# Editing a nanobody against a Prevotellaceae DUF306 domain-containing protein

Target, a DUF306 domain-containing protein from Prevotellaceae: MKKLFMPMCFAAVLTFFSACGTTGKALSSLDALNGEWKITQVEGQNLTAQPGEKEAFMGFDVKENRLYGCTGCNNLLGGLQADAKKHTISFGQTGSTRMMCENMETEQKVLGAMAKVEKYEISANGVMLLKAADGTTVMTLQKK

Starting nanobody (VHH), numbered sequentially along the chain like the target: EVQLVESGGGLVQAGGSLRLSCVASGIDIENDLMAWYRQPPGNERDWVATILNELTLYADSVKGRFTVSRDNAKNTLYLQMNSLEPEDTATYYCWDEEYDIWGQGTLVTVSS

The predicted pose of the binder on its target:
């Protein structure tokens, strides 16, 4: 009687608890990364819309491993590789359209910072920090 | 010599389809970001679609109707244009970002 209830029931409970841990990792999976994020800061400086600029944003399509968005002037396309366990992110080869805008400074800041990105952190407030390898924040994003 | 040559343009009825080709020579387009642009008569050149490896991006005006693709073995970029509308009338250009080169264009005329 007591032998059946002790070991097998606790093993099943531990399996369920492991599934909860796996569910927690799935919730911290790439789903939180997915979507469109307004770029609010680059290397410690706030981005504000300049005359003639479009909204600078990054879109992450985790199903298609695709980065897209806008640098403030040109449309952006690139790869997306992320690891939700290590909180690492990289874009691989990226490129942009070829348009001329009155102010190209935002585009240059965005592209320059993107090249340094290796890590990410997402807060409950819908803020994402993109970070360099040494943990320095190079871009700050706000979920749109 | 390095060049891009577009072909496949012509006159087509609204609702019809065309497939444009952009053949590259003197360069290898594999892994390059490439794009299609179009210039309607009397207007500025507009972006249409971009491809990078297997990743694609489309202008809202053509999304769902146009498909960009690449055949690396033929060193050729394609634009499949379906459900054409008179507003799609333009000269279509291909562009390679790595080499910053344009083709000479191919004219597409969509009649009502």
């Amino acid at each position: 009687m007591k032998k059946l209830f002790m070991p097998m029931c606790f093993a099943a409970v531990l399996t369920f608890f492991s599934a909860c841990g796996t569910t927690g990792k799935a919730l911290s999976s790439l789903d939180a990364l997915n979507g469109e994020w307004k770029i609010t800061q680059v290397e410690g400086q706030n981005l504000t819309a300049q005359p003639g600029e479009k909204e600078a944003f990054m879109g992450f399509d985790v199903k298609e491993n695709r980065l897209y968005g806008c640098t403030g002037c040109n449309n952006l396309l690139g790869g997306l590789q992320a690891d939700a366990k290590k909180h690492t992110i990289s874009f691989g080869q990226t490129g942009s359209t070829r348009m001329m805008c009155e102010n190209m400074e935002t585009e240059q800041k965005v592209l320059g910072a993107m090249a340094k990105v290796e890590k990410y952190e997402i807060s409950a407030n819908g803020v994402m920090l993109l970070k360099a390898a040494d943990g320095t924040t190079v871009m700050t994003l706000q979920k749109k | 010599e390095v060049q891009l040559v577009e072909s496949g343009g012509g006159l087509v009825q609204a609702g019809g389809s065309l497939r444009l080709s952009c053949v590259a020579s003197g360069i290898d387009i594999e892994n390059d970001l490439m794009a299609w642009y179009r210039q309607p008569p009397g207007n500025e050149r507009d972006w249409v679609a971009t491809i990078l490896n297997e990743l694609t991006l489309y202008a809202d005006s053509v999304k769902g109707r146009f498909t960009v693709s690449r055949d690396n073995a033929k060193n050729t970029l394609y634009l499949q244009m379906n459900s054409l509308e008179p507003e799609d009338t333009a000269t279509y250009y291909c562009w390679d970002e790595e080499y910053d080169i344009w083709g000479q264009g191919t004219l597409v005329t969509v009649s009502s």

All structures and binding effects described here were computed, and none was measured.

## 1. T50R and I51W

The variant combining T50R and I51W in CDR2 was predicted to bind far more weakly than the starting design, which remained the baseline. T50 had rested against the target's L77, while I51 only grazed it. The variant could not be placed reliably on the target. A long, charged arginine may suit that leucine poorly, or tryptophan may have crowded the nanobody's own fold.

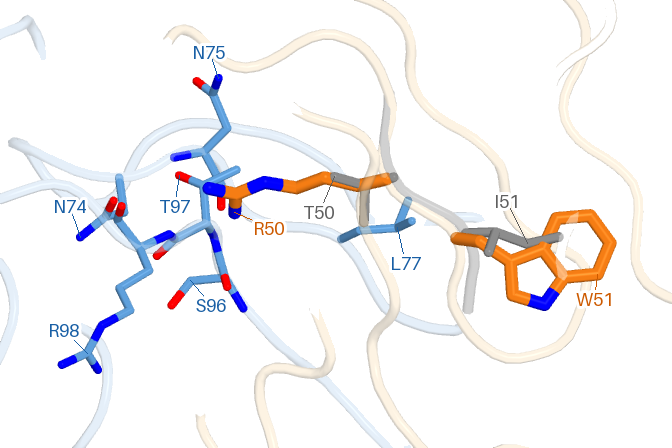
T50R and I51W laid onto the earlier design's pose near target N75, L77 and T97, with old side chains gray, new ones orange and target residues blue. The close-ups each come from a single predicted structure, whose polar contacts are dashed; a bond that most other predictions lack is treated as absent in the text.

## 2. D32A and E97K

With D32A in CDR1 and E97K in CDR3, the design ranked far lower, and the baseline stood. D32 had made no consistent contact, whereas E97 had hydrogen-bonded to the backbone of target S96. No dependable complex emerged. Lysine cannot accept a hydrogen bond as glutamate does, which makes the charge reversal the likelier cause, though it was not tested alone.

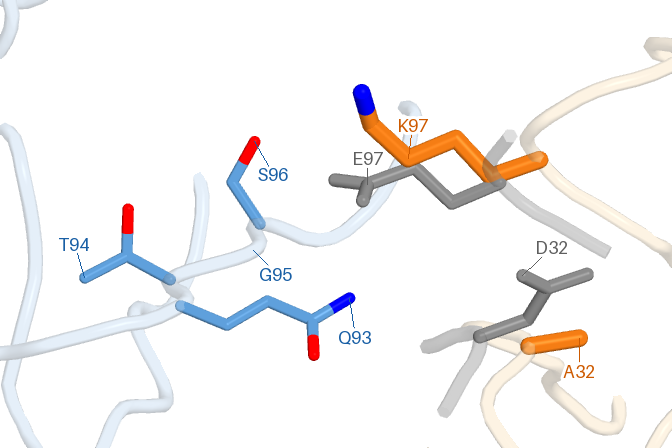
E97K and D32A beside target Q93, T94, G95 and S96.

## 3. L55F and T56N

The CDR2 edits L55F and T56N were together predicted to be harmful and were dropped. L55 had lain across the target's R66, L77 and G78, and T56 had made a backbone hydrogen bond to R66. The variant's binding position was uncertain, so the loss could not be traced to either the aromatic ring or the asparagine.

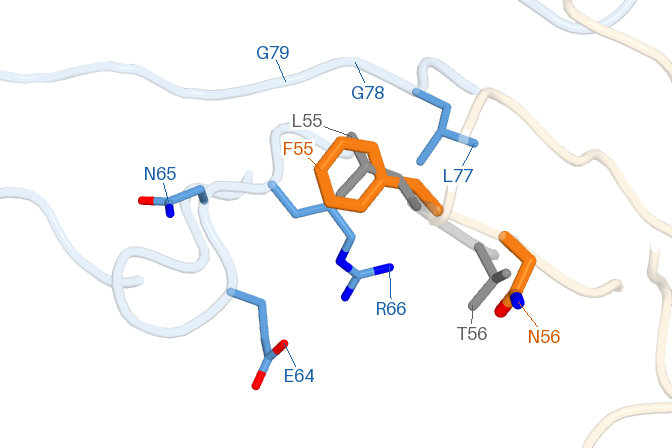
L55F and T56N near target R66, L77 and G78.

## 4. L33I and T50I

The modelled interface improved with L33I in CDR1 and T50I in CDR2, and this variant became the baseline. I33 sat against target G95, just as leucine had. I50 kept the contact with target L77 and also reached T97. Isoleucine retains threonine's branched shape but trades the hydroxyl for more hydrocarbon, a plausible advantage next to a leucine, although the pair did not reveal each edit's share.

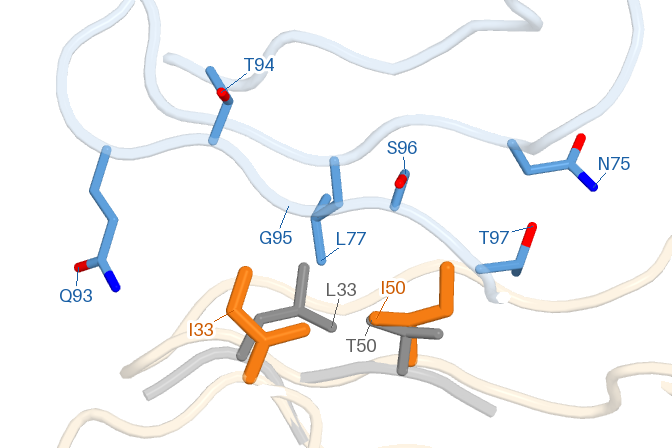
L33I and T50I with target L77, G95 and T97.

## 5. I50T

Reverting with I50T alone gave a variant predicted to bind more weakly, so I50 stayed. Threonine still met target L77 but no longer reached T97. This isolated a benefit of isoleucine at 50, probably because the larger, nonpolar side chain better filled the space between those target residues.

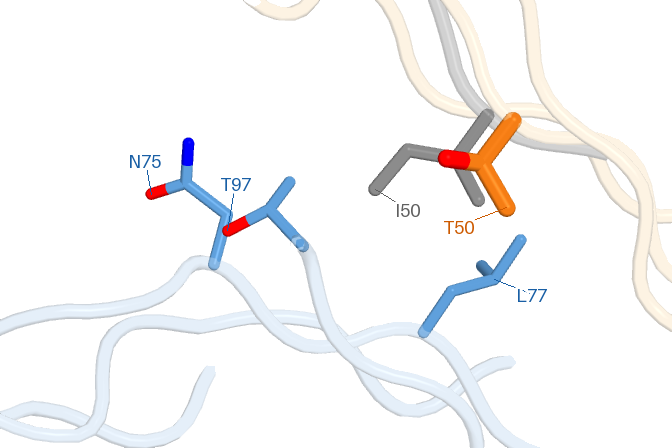
I50T beside target N75, L77 and T97.

## 6. D100W

D100W, in CDR3, ranked lower than the baseline and was discarded. D100 had both leaned on target R98 and formed a salt bridge with it. Tryptophan maintained contact with the arginine but could not pair with its charge. This loop residue of the target therefore seemed better served by a carboxylate than by a large aromatic surface.

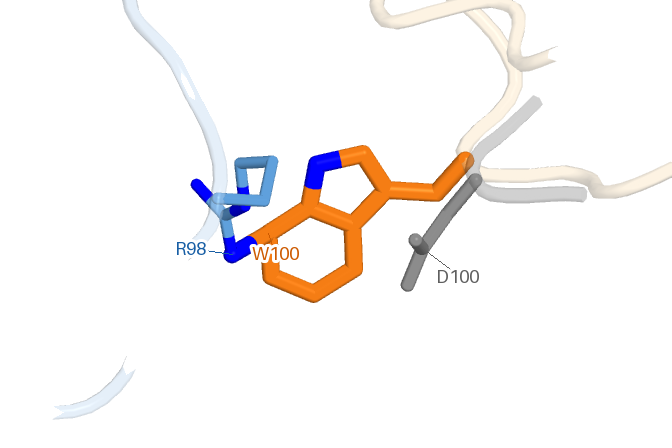
D100W next to target R98.

## 7. I33T

The CDR1 edit I33T was predicted to be helpful and was carried forward. Threonine lay against target G95 as isoleucine had, and the nanobody's L52 gained a contact with target T94. The smaller side chain may have let CDR2 settle closer to that strand, but the contacts at 33 itself did not explain the gain.

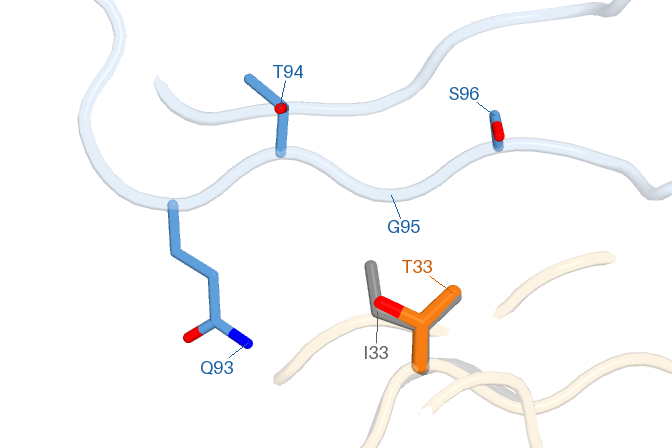
I33T alongside target Q93, T94, G95 and S96.

## 8. I50T and L55N

Pairing I50T with L55N made the modelled interface deteriorate sharply, and neither edit was kept. In this baseline, I50 had contacted target S96, and L55 had covered R66, L77 and G78. With both CDR2 positions polar, no convincing binding arrangement was found. I50T had already been unfavorable alone, so the loss could not simply be assigned to asparagine at 55.

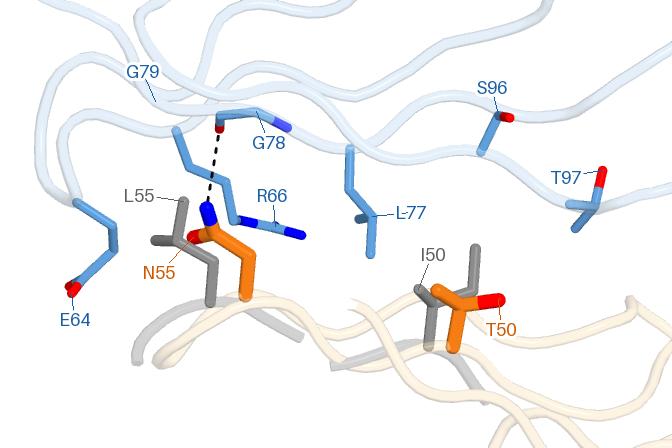
L55N and I50T near target R66, L77, G78 and S96.

## 9. N53R

N53R, in CDR2, was predicted to be harmless but brought no clear gain, leaving the baseline unchanged. Asparagine had only brushed target Q93, and arginine did the same. The position apparently lay at the rim of the interface, where extra length and a positive charge found no useful partner.

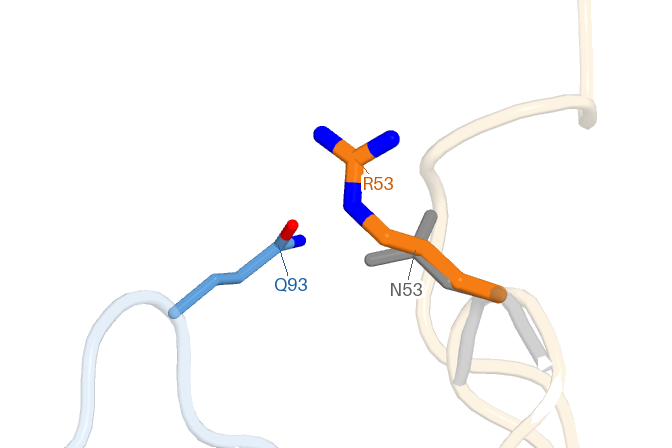
N53R near target Q93.

## 10. N31L and L55T

A variant carrying N31L in CDR1 and L55T in CDR2 was predicted to bind more weakly and was set aside. L31 preserved the backbone hydrogen bond to target Q93. T55 kept contact with target R66 but gave up L77 and G78, and neighboring T56 lost its backbone bond to R66.

Farther away, the nanobody's W47 picked up target M99, while D100 lost its close packing with R98. The changes pointed toward a loosened CDR2, though N31L could not be excluded as a cause.

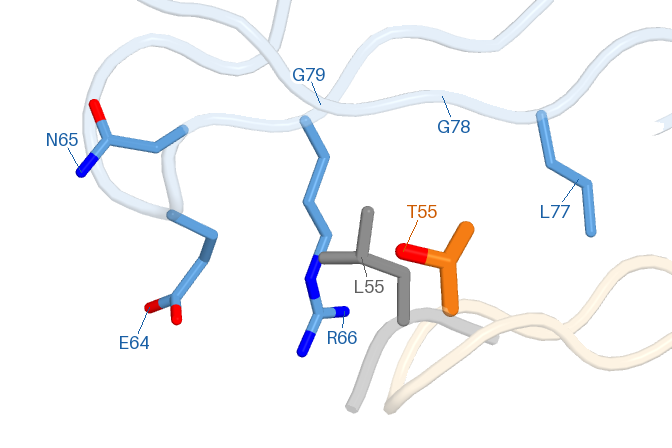
L55T with target R66, L77 and G78.

## 11. T33N and L52Q

T33N in CDR1 together with L52Q in CDR2 ranked much lower, so the baseline held. T33 had contacted target G95, and L52 had spanned L77, Q93 and T94. The variant lacked a trustworthy bound structure. Placing a polar amide where leucine had bridged neighboring target strands could have been costly, but so could the change at 33.

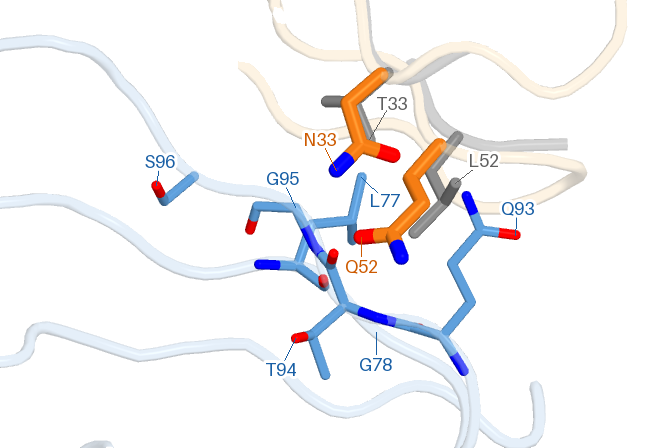
L52Q and T33N laid onto the earlier design's pose near target L77, Q93, T94 and G95.

## 12. T33F and L55S

With T33F in CDR1 and L55S in CDR2, the nanobody was predicted to bind more tightly, and both edits entered the baseline. Where threonine had met only target G95, phenylalanine extended over L77, G95, S96 and T97. Glycine has no side chain, so it plausibly left room for a flat ring against the strand. S55 stayed beside target L77, relinquished G78 and replaced leucine's packing against R66 with a hydrogen bond.

Elsewhere, the nanobody's D46 gained contact with target M99, I50 with N75 and E97 with G95, while L57 lost L77. Either edit, or both, could have driven the improvement.

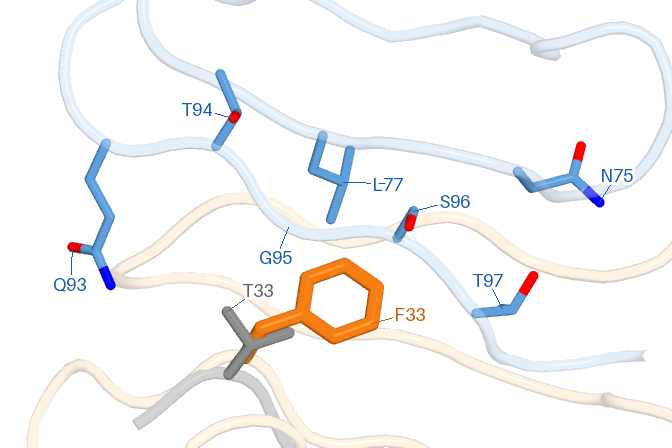
T33F with target L77, G95, S96 and T97.

## 13. I51P and D100F

I51P in CDR2 and D100F in CDR3 were jointly predicted to be very harmful and were rejected. I51 had made only glancing contact with target L77, whereas D100 had supplied the salt bridge to R98. The complex could no longer be modelled with confidence. Phenylalanine removed the charge, as tryptophan had earlier, and proline may also have distorted the backbone leading into the CDR2 loop.

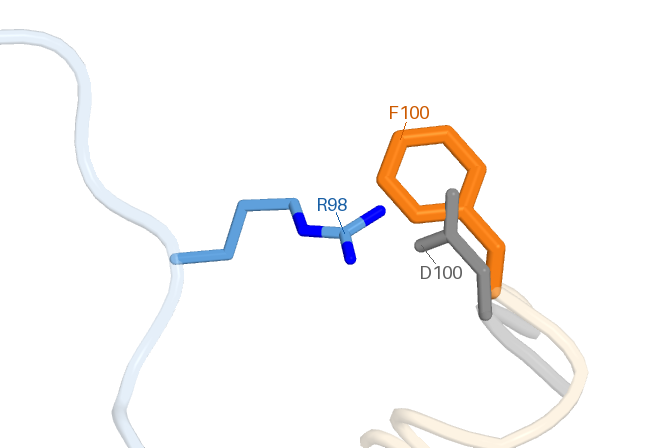
D100F laid onto the earlier design's pose beside target R98.

## 14. F33I

On its own, F33I caused a large deterioration of the modelled interface, and F33 was retained. Isoleucine contacted target Q93 and G95 but lost the ring's reach to L77, S96 and T97. The nanobody's I50 shifted from target N75 to S96, S55 lost its hydrogen bond to R66, and E97 came away from G95.

In this background, phenylalanine appeared to hold the surrounding contacts in place as well as making its own. Since threonine had earlier outranked isoleucine, the advantage probably came from the ring's shape more than from hydrophobicity alone.

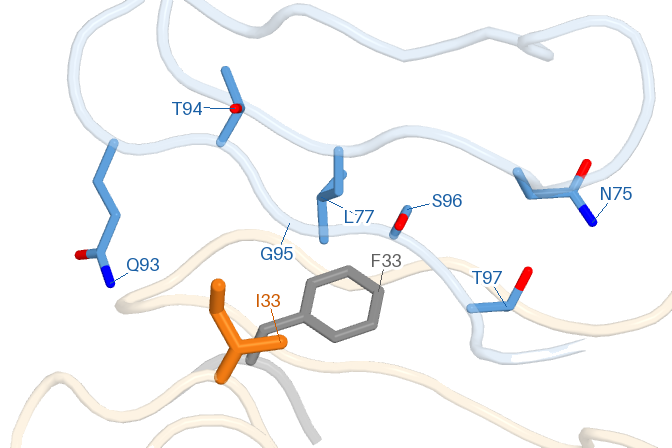
F33I among target L77, Q93, G95, S96 and T97.

## 15. S55Y and T56L

The CDR2 pair S55Y and T56L was predicted to bind much more weakly and was not adopted. Tyrosine spread across target N65, R66, L77, G78 and G79, exchanging serine's hydrogen bond to R66 for one to the backbone of N65. L56 retained the backbone bond to R66.

However, the nanobody's F33 lost target L77, I50 lost N75 and D46 lost M99. The bulkier pair may have gained contact at the edge while easing the center of the interface apart.

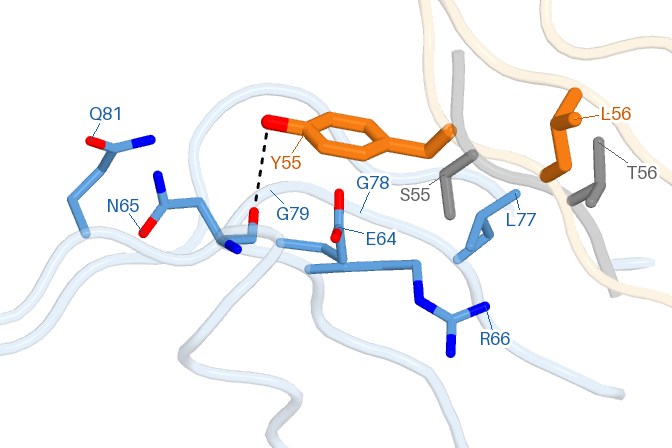
S55Y and T56L near target N65, R66, L77, G78 and G79.

## 16. S55W and L57E

S55W with L57E, both in CDR2, ranked about level with the baseline, which was kept. Tryptophan gave up serine's contact with target L77 and its hydrogen bond to R66, instead lying against R66, G78 and G79 and bonding to the backbone of E64. E57 maintained leucine's contact with target Y68, added L77 and formed a salt bridge with R66.

Bulk at 55 was thus tolerable in this combination, perhaps because glutamate took over as the polar partner of R66.

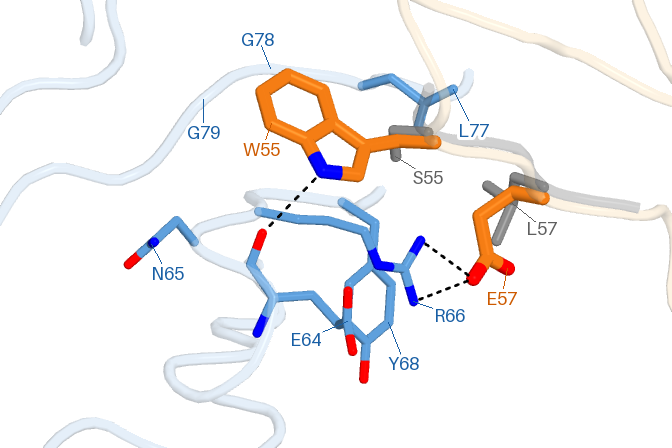
S55W and L57E with target E64, R66, Y68, L77 and G78.

## 17. N31Q

N31Q, in CDR1, left predicted binding essentially unchanged and was not carried forward. Glutamine made the same backbone hydrogen bond to target Q93 as asparagine. Leucine had also preserved it, consistent with a bond that depended little on the side chain at 31.

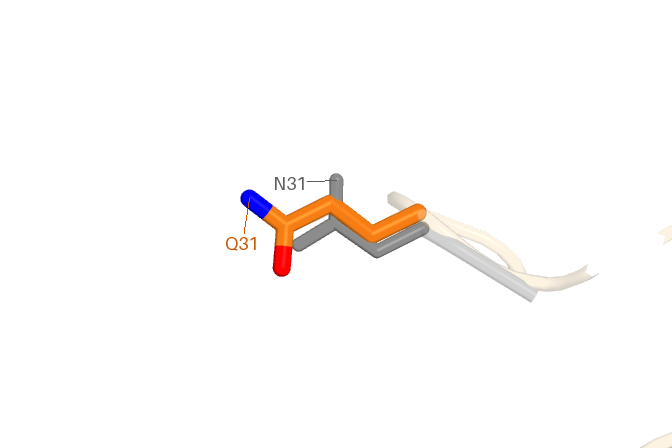
N31Q, with no target residue close enough to be drawn.

## 18. E97N and D100K

The CDR3 edits E97N and D100K ranked far lower together, and the baseline remained. E97 had contacted target G95 and hydrogen-bonded to the S96 backbone, but asparagine only skimmed S96. K100 lost the salt bridge and scarcely reached target R98, as might be expected of like charges.

The nanobody's L57 regained target L77, but the hydrogen bonds from N31 to Q93 and from S55 to R66 disappeared. Removing both acids seemed to unsettle the interface well beyond CDR3.

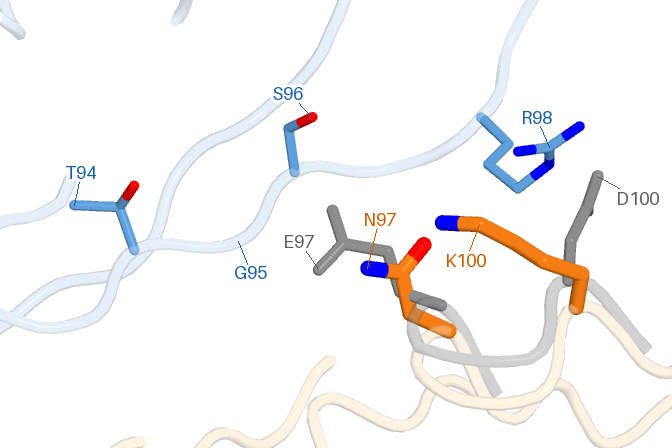
E97N and D100K beside target G95, S96 and R98.

## The final design and the target's preferences

The best design overall was variant 12, which differed from the start by L33F, T50I and L55S. It had a confidently modelled interface and was predicted to bind far more tightly than the starting nanobody.

Final sequence: EVQLVESGGGLVQAGGSLRLSCVASGIDIENDFMAWYRQPPGNERDWVAIILNESTLYADSVKGRFTVSRDNAKNTLYLQMNSLEPEDTATYYCWDEEYDIWGQGTLVTVSS

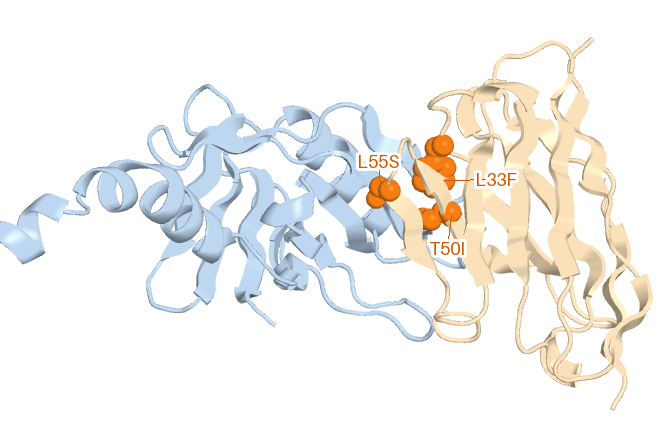
The whole final complex, with the target pale blue, the nanobody pale orange and side chains that differ from the start shown as orange spheres.

The predictions favored a nonpolar center over target L77 and the G95–T97 stretch. The clearest preferences, each supported by a single edit, were phenylalanine over isoleucine at nanobody position 33 and isoleucine over threonine at 50. L52 and the framework's W47 flanked this center, although their importance was not isolated.

On one side, target R98 favored an acidic partner at 100. Nearby, E97 bonded to the target's S96 backbone, Y37 bonded to the R98 backbone, and W95 lay against T97 and R98. On the other side, target R66 took hydrogen bonds from S55 and the T56 backbone, while L57 contacted Y68. W55 with E57 was a comparable alternative, and positions 31 and 53 accepted glutamine and arginine, respectively, without gain.

The predictions argued against removing the CDR3 acids or putting polar side chains at 50. Changes at 51, 52 and 56 also warranted caution, though they were only tried in pairs. Above all, the models favored keeping the aromatic center seated and both target arginines paired, and extra contact at the rim did not make up for losing that fit.